Q: What is the target, and where is the site?

A: It is a PadR family transcriptional regulator from Alphaproteobacteria, possibly just one domain. The site spans helical residues around S14, R15 and G77 to R88, strands carrying H55 to R57 and F72 to L75, and loop residues R18 and T76. All structures and binding effects here come from computation, not experiment.

Q: The binder is a nanobody, and both chains are numbered sequentially.

Target: MLTTNEQMVMLAISRCGRQAYGLSIQDEMKAHGHAMTLGVLYTVLARLERRQLVHHRDGDATPERGDRAKRFYALTGAGARELRGVLRILDGLRSGPYAPQGA

Starting binder: QVQLQESGGGSVQPGGSLTLSCAASGYSDSIVGMGWFRQAPGKENEGVAAISLILSRTTYADSVKGRFTISRDNAKDTVYLRMNSLKPEDTAIYYCASYLGDYSFDYEYDYWGQGTQVTVSS

Here is the predicted structure of the unmutated complex.
Amino acid sequence: MLTTNEQMVMLAISRCGRQAYGLSIQDEMKAHGHAMTLGVLYTVLARLERRQLVHHRDGDATPERGDRAKRFYALTGAGARELRGVLRILDGLRSGPYAPQGA
Amino acid sequence: QVQLQESGGGSVQPGGSLTLSCAASGYSDSIVGMGWFRQAPGKENEGVAAISLILSRTTYADSVKGRFTISRDNAKDTVYLRMNSLKPEDTAIYYCASYLGDYSFDYEYDYWGQGTQVTVSS
Repeated sequence: MLTTNEQMVMLAISRCGRQAYGLSIQDEMKAHGHAMTLGVLYTVLARLERRQLVHHRDGDATPERGDRAKRFYALTGAGARELRGVLRILDGLRSGPYAPQGA
Repeated sequence: QVQLQESGGGSVQPGGSLTLSCAASGYSDSIVGMGWFRQAPGKENEGVAAISLILSRTTYADSVKGRFTISRDNAKDTVYLRMNSLKPEDTAIYYCASYLGDYSFDYEYDYWGQGTQVTVSS
């Protein structure tokens, strides 16, 4: 069962593509109205990794990051399966006829 | 492990339309993205359209924008390529391909279909 924070982080990872690291994941969520501190983000990423729903690789340091190596994240096959399962349910609940009051 | 089966190819006159479909099976619920590629005789394989099954976002080659639409069945692991306003230069073998999360760092499509021929001629 994915928590709301886990779903948002995994979606942000997917939106970042090959460039999903702490700051880029945080920026992606902020761009969509969700402010998550890096501390909370890394706690969620660690839990997702322990559950084998994401994995990481370390890239080279760059001058833009003060010469610190970036840790890149991606969904695993299990992570994709879990997230797609939730999204299928949500998409199903969001679809179909809408009959607002007074329509 | 993942198997992809294309269908819907055929012959059509210039200006005509075709819809290709690609059904995935096996470990298909782990697929992150699917795409269509094509290879014309004597040419290299080129990307045509792709869709993220996580984000439902699409990407198109410039040569097909506005004419082709990739979509998916929300309940199935099937993607479609609706091809409108077909031109002779669209003649090619069209391949469906898929990309799994387990291989996300290598940036290559992991599984490919056998291809379906699309021919656009008078």

What do L55->M and G101->T do? Binder L55 in CDR2 packs against target S14 and R15; G101 in CDR3 grazes target H55 and L75 to G77.

A: Predicted binding is greatly reduced, with no reliable pose. Threonine may crowd a spot that suits glycine, but either mutation could be responsible.

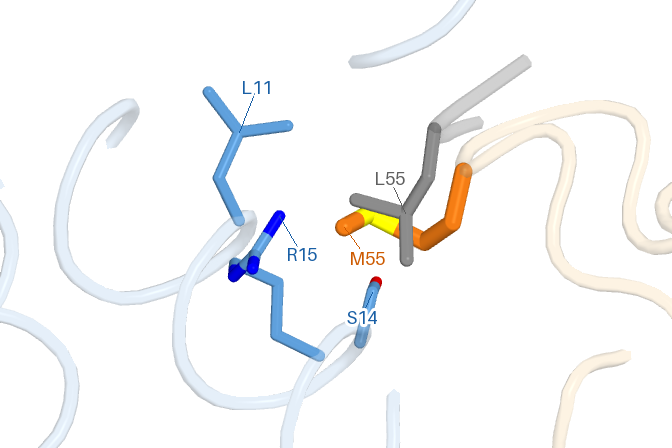
L55->M beside target L11, S14 and R15, with the old side chain gray, the new one orange and target residues blue. These views use one predicted model apiece and draw its polar contacts as dashes; the description keeps to bonds found in a majority of the models.

Q: And S28->P with L53->E? In CDR1, S28's backbone hydrogen-bonds to target R84, which CDR2's L53 lies against.

A: The predicted effect is negative, and the pose is uncertain. Proline may distort the loop, or glutamate may cover the arginine's hydrocarbon stem poorly.

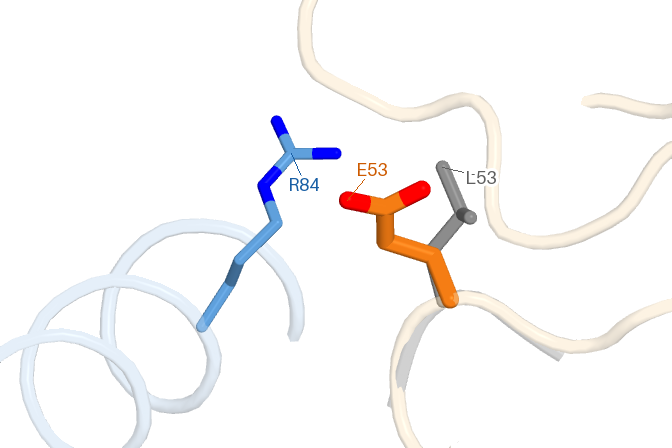
L53->E beside target R84.

Q: What about S28->A, V32->I, Y99->K and Y103->F? S28 has that backbone bond, CDR1's V32 brushes target A80, and the CDR3 tyrosines make no lasting contact.

A: Predicted binding is improved, making this the baseline, the design that later mutations build on. A28 keeps the bond, which needs no hydroxyl. The contacts are essentially the same and leave the gain unexplained.

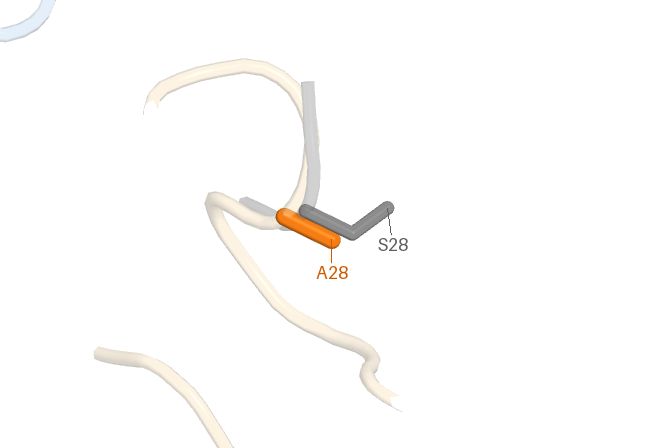
S28->A, with no target residue near enough to draw.

Q: Next are G33->V and F105->W. CDR1's G33 has no steady contact; CDR3's F105 rests on target H55 to R57 and F72 to A74, its backbone bonding to R18.

A: This predicted gain becomes the baseline. W105 covers the same strand residues, though the R18 bond goes, as does one from binder D102 to target G77. The larger ring may fill the surface better, or V33 may help indirectly.

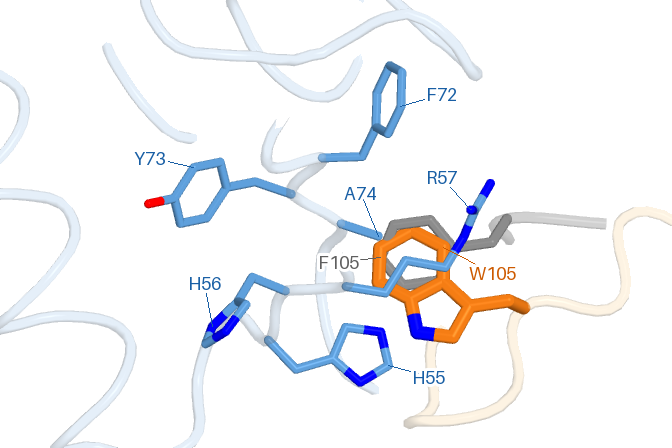
F105->W against target H55 to R57 and F72 to A74.

Q: How about S52->N in CDR2, with L100->T and S104->P in CDR3? None of these positions steadily touches the target.

A: The predicted effect is positive, so all are carried forward. P104 meets target H55, and binder I32 and I54 settle onto target A80. I54 leaves target S14 and L75, and binder S30 loses its bond to target G77. Proline may stiffen CDR3, though its contribution isn't isolated.

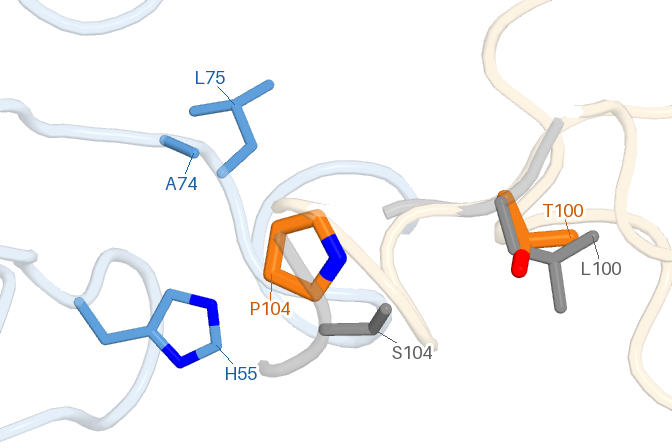
S104->P and L100->T near target H55, A74 and L75.

Q: What of S30->I, I32->L and L55->W? CDR1's S30 and I32 touch target G77 and A80, respectively, and L55 sits on target S14 and R15.

A: A large predicted loss follows, without a trustworthy pose. Tryptophan may be too bulky there, though the other mutations could contribute.

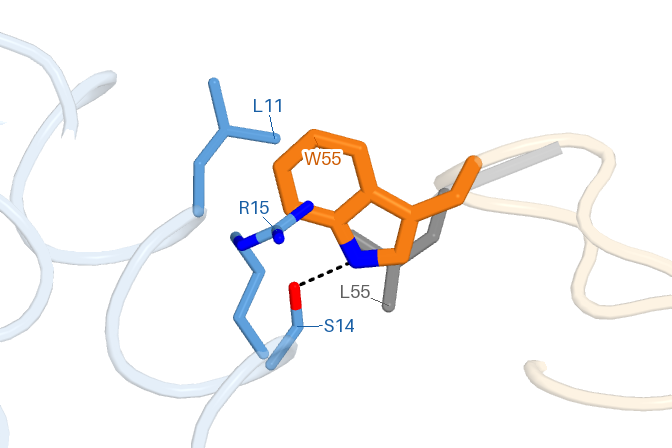
L55->W beside target L11, S14 and R15.

Q: Suppose I32->L comes with P104->S, where I32 contacts target A80 and P104 target H55?

A: Predicted binding is reduced. L32 still reaches A80, but binder I54 shifts from A80 to target S14, and S104 only skims target A74. Losing proline's packing and rigidity is a plausible cause.

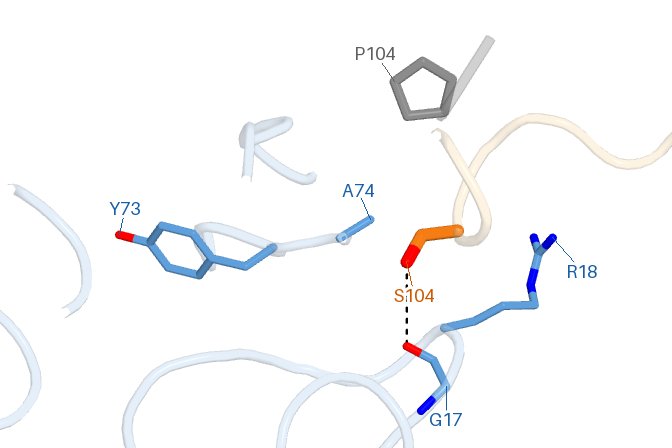
P104->S near target G17, R18, Y73 and A74, with the old binder overlaid on the new pose.

Q: And S30->E with E108->R? S30 lies on target G77; CDR3's E108 has no stable contact.

A: Predicted binding is improved, and this is the new baseline. E30 keeps G77 and forms a salt bridge with target R81, while binder P104 adds target A74. R108 stays clear of the target, so the charge pairing is the likelier explanation.

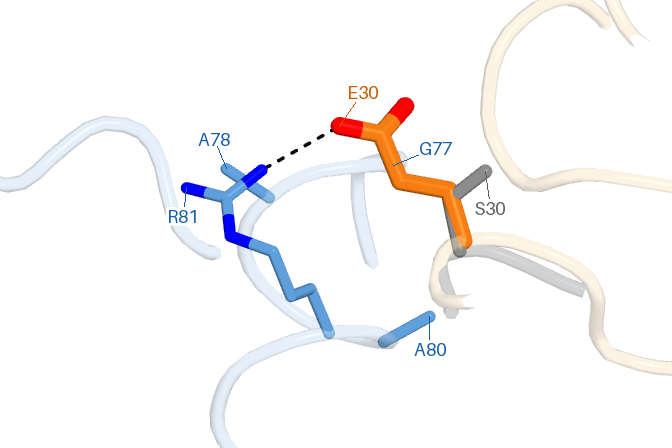
S30->E near target G77, A78, A80 and R81.

Q: What happens with E30->S, P104->S and Y107->G? E30 pairs with target R81, P104 touches target H55 and A74, and CDR3's Y107 leans on target R18.

A: The result is a predicted loss. S30 hydrogen-bonds to target G77's backbone, but the salt bridge and P104's packing vanish, and G107 hardly reaches R18. Binder R57 also nears target R15, a like charge. Any of these could matter.

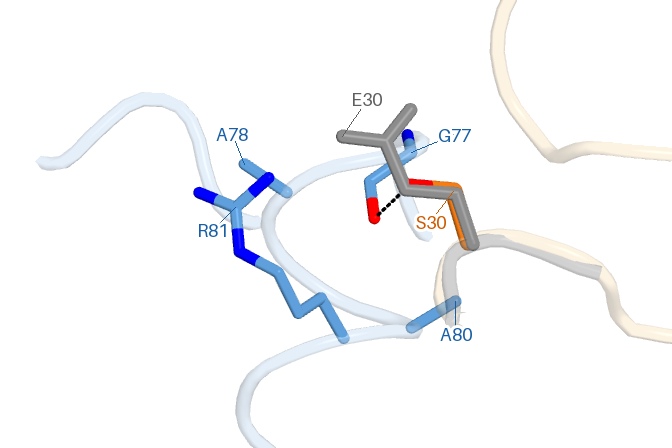
E30->S near target G77, A78, A80 and R81.

Q: How do L53->T and P104->R fare, given L53 on target R84 and P104 on target H55 and A74?

A: The predicted effect is strongly negative. T53 still touches R84, but R104 finds no steady partner, and binder F103 moves onto H55. CDR3 probably rearranges without its proline.

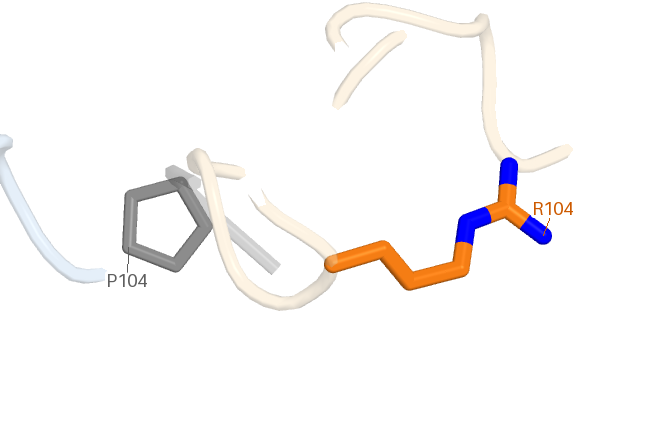
P104->R, with the old binder overlaid on the new pose and no target residue within drawing range.

Q: What about E30->I and G101->A? E30 bridges to target R81, and G101 skims the stretch around target T76.

A: Predicted binding is reduced. I30 keeps target G77 but cannot form the bridge. Binder I32 and I54 leave target A80, and I54 also leaves R84, perhaps because A101's methyl, now brushing A80, wedges the surfaces apart.

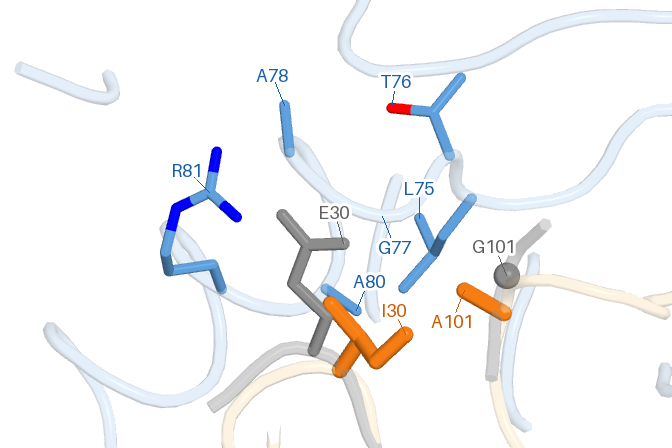
E30->I and G101->A beside target L75 to A78, A80 and R81.

Q: And L55->Q with Y107->D? L55 covers target S14 and R15, and Y107 covers target R18.

A: They bring a predicted loss. Q55 hydrogen-bonds to target S14, R15 and the L11 backbone, and D107 forms a salt bridge with R18. These bonds may not repay the cost of stripping water from polar groups.

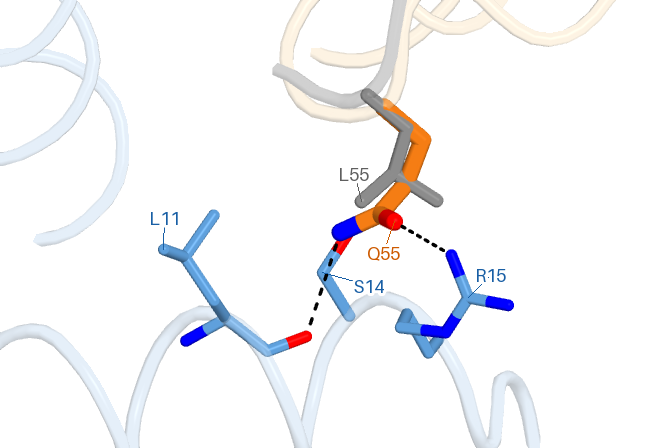
L55->Q beside target L11, S14 and R15.

Q: What do D29->I and I31->W do in CDR1? Both original backbones bond to target R84, and D29 packs against target R81.

A: Predicted binding is sharply reduced. I29 retains its contacts, but W31 and binder A28 lose their bonds to R84. The bulky ring probably displaces the loop.

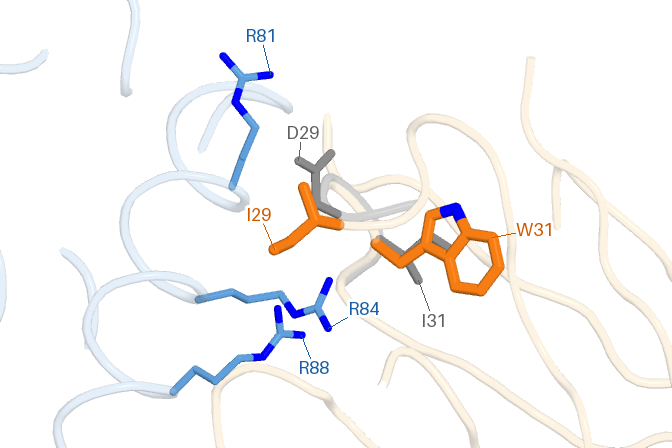
D29->I and I31->W near target R81, R84 and R88.

Q: Consider E30->R, I32->V and G101->D. E30 pairs with target R81, I32 sits on target A80, and G101 grazes target H55 and L75 to G77.

A: The predicted loss is large. R30 puts a positive charge beside R81, V32 scarcely reaches A80, and D101 slips off T76 and G77. Repulsion and a poorer fit could both contribute.

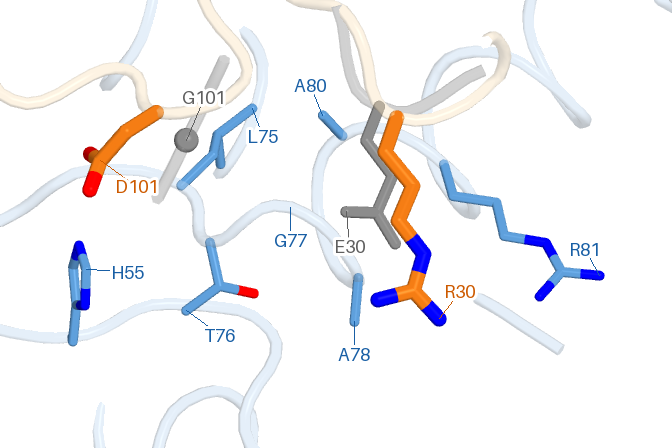
E30->R and G101->D near target H55, L75 to A78, A80 and R81.

Q: How about D29->N, I31->L, L53->A and P104->Y? The first three positions contact target R84; P104 touches target H55 and A74.

A: The predicted effect is heavily negative. The R84 contacts persist, but Y104 lies on target G17 and R18 instead. Proline's loss may matter, as may alanine's thinner cover of R84.

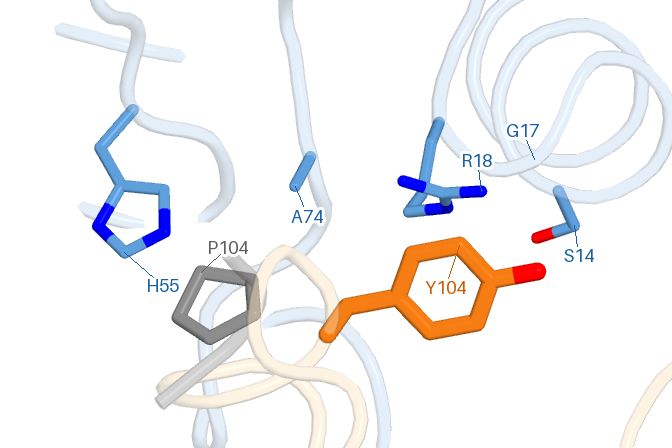
P104->Y among target S14, G17, R18, H55 and A74.

Q: And L53->K with D106->K? L53 lies along target R84, and CDR3's D106 bonds through its backbone to target R18.

A: Predicted binding is much reduced. K53 sets a like charge against R84, K106 loses its contact, and binder P104 leaves target H55. Lysines near these arginines are probably repelled.

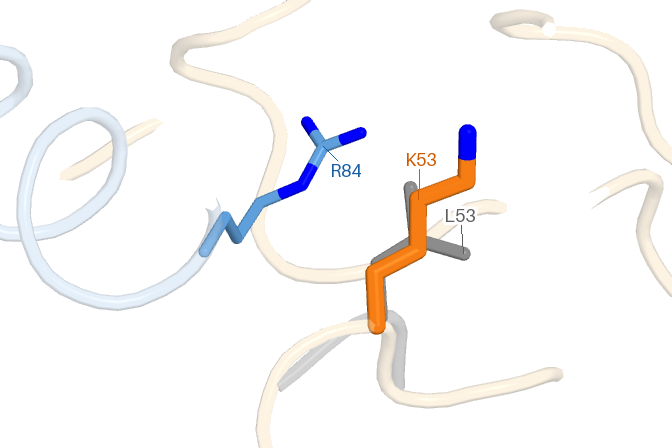
L53->K beside target R84.

Q: What of E30->W, K99->W and W105->L? E30 bridges to target R81, CDR3's K99 is near target R18, and W105 lies across the target's strands.

A: A large predicted loss results. W30 touches R81 without a salt bridge, W99 has no steady contact, and L105 leaves the strands. Binder P104 and Y107 lose their packing too, suggesting that the aromatic ring anchors CDR3.

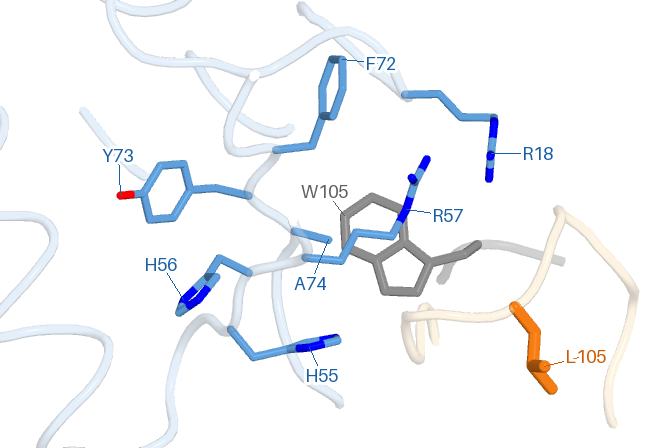
W105->L near target R18, H55 to R57 and F72 to A74.

Q: What happens with D29->M and D106->E? D29 contacts target R81 and R84, and D106's backbone bonds to target R18.

A: Predicted binding is essentially unchanged, so the baseline stays. M29 adds a backbone bond to R81 and packing on target R84 and R88, while E106 keeps its bond. D29's charge seems dispensable, or the new contacts offset its loss.

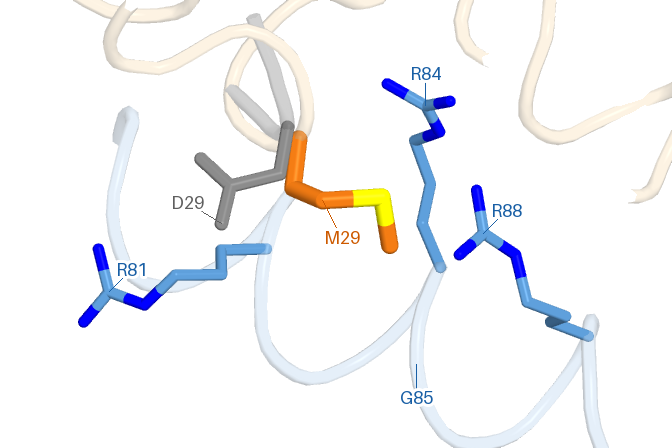
D29->M near target R81, R84, G85 and R88.

Q: And D29->E, I31->K, P104->I and Y107->F? D29 and I31 bond to target R84, P104 meets target H55 and A74, and Y107 meets target R18.

A: The predicted effect is strongly negative, and no dependable pose emerges. Lysine near R84 and the missing proline are both suspects.

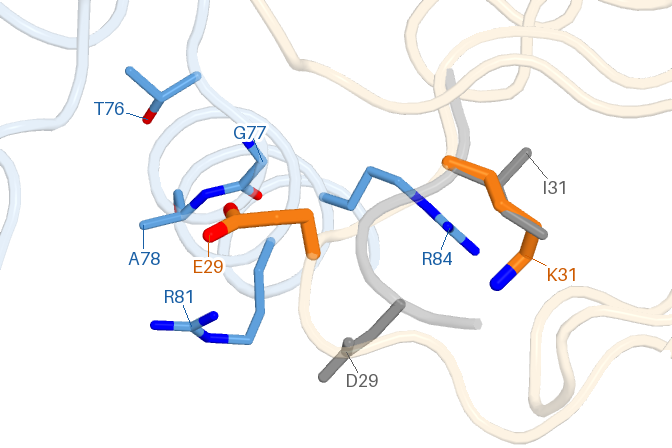
D29->E and I31->K near target T76 to A78, R81 and R84, with the variant overlaid on the earlier design's pose.

Q: Which design is best overall?

A: The baseline reached with S30->E and E108->R. It also carries S28->A, V32->I, G33->V, S52->N, Y99->K, L100->T, Y103->F, S104->P and F105->W. Its predicted binding is greatly improved over the start, with a confidently modelled interface.

Its sequence: QVQLQESGGGSVQPGGSLTLSCAASGYADEIIVMGWFRQAPGKENEGVAAINLILSRTTYADSVKGRFTISRDNAKDTVYLRMNSLKPEDTAIYYCASKTGDFPWDYRYDYWGQGTQVTVSS

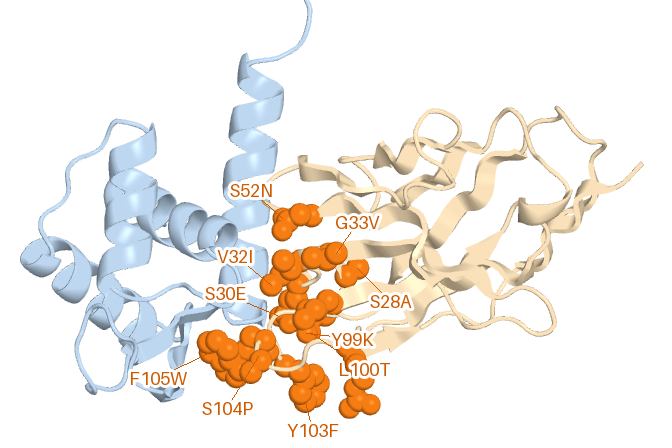
The final complex, with the target pale blue, the binder pale orange and side chains that differ from the start as orange spheres.

Q: What does this target want from a binder?

A: Mutations came in groups, so single-position preferences are inferences. The predictions favor surrounding target R84 with backbone bonds from binder 28, 29 and 31, packing from L53 and I54, and a salt bridge from framework D77. They favor an acid at binder 30 for target R81, and aliphatic side chains at 32 for target A80 and at 55 for target S14 and R15, where leucine does best. In CDR3 they favor glycine at 101, proline at 104, a large aromatic at 105 on the strands, and tyrosine at 107 on target R18.

They disfavor positive charges at binder 30, 31, 53 and 106, tryptophan at 31 or 55, and trading nonpolar packing for polar bonds at 55 and 107.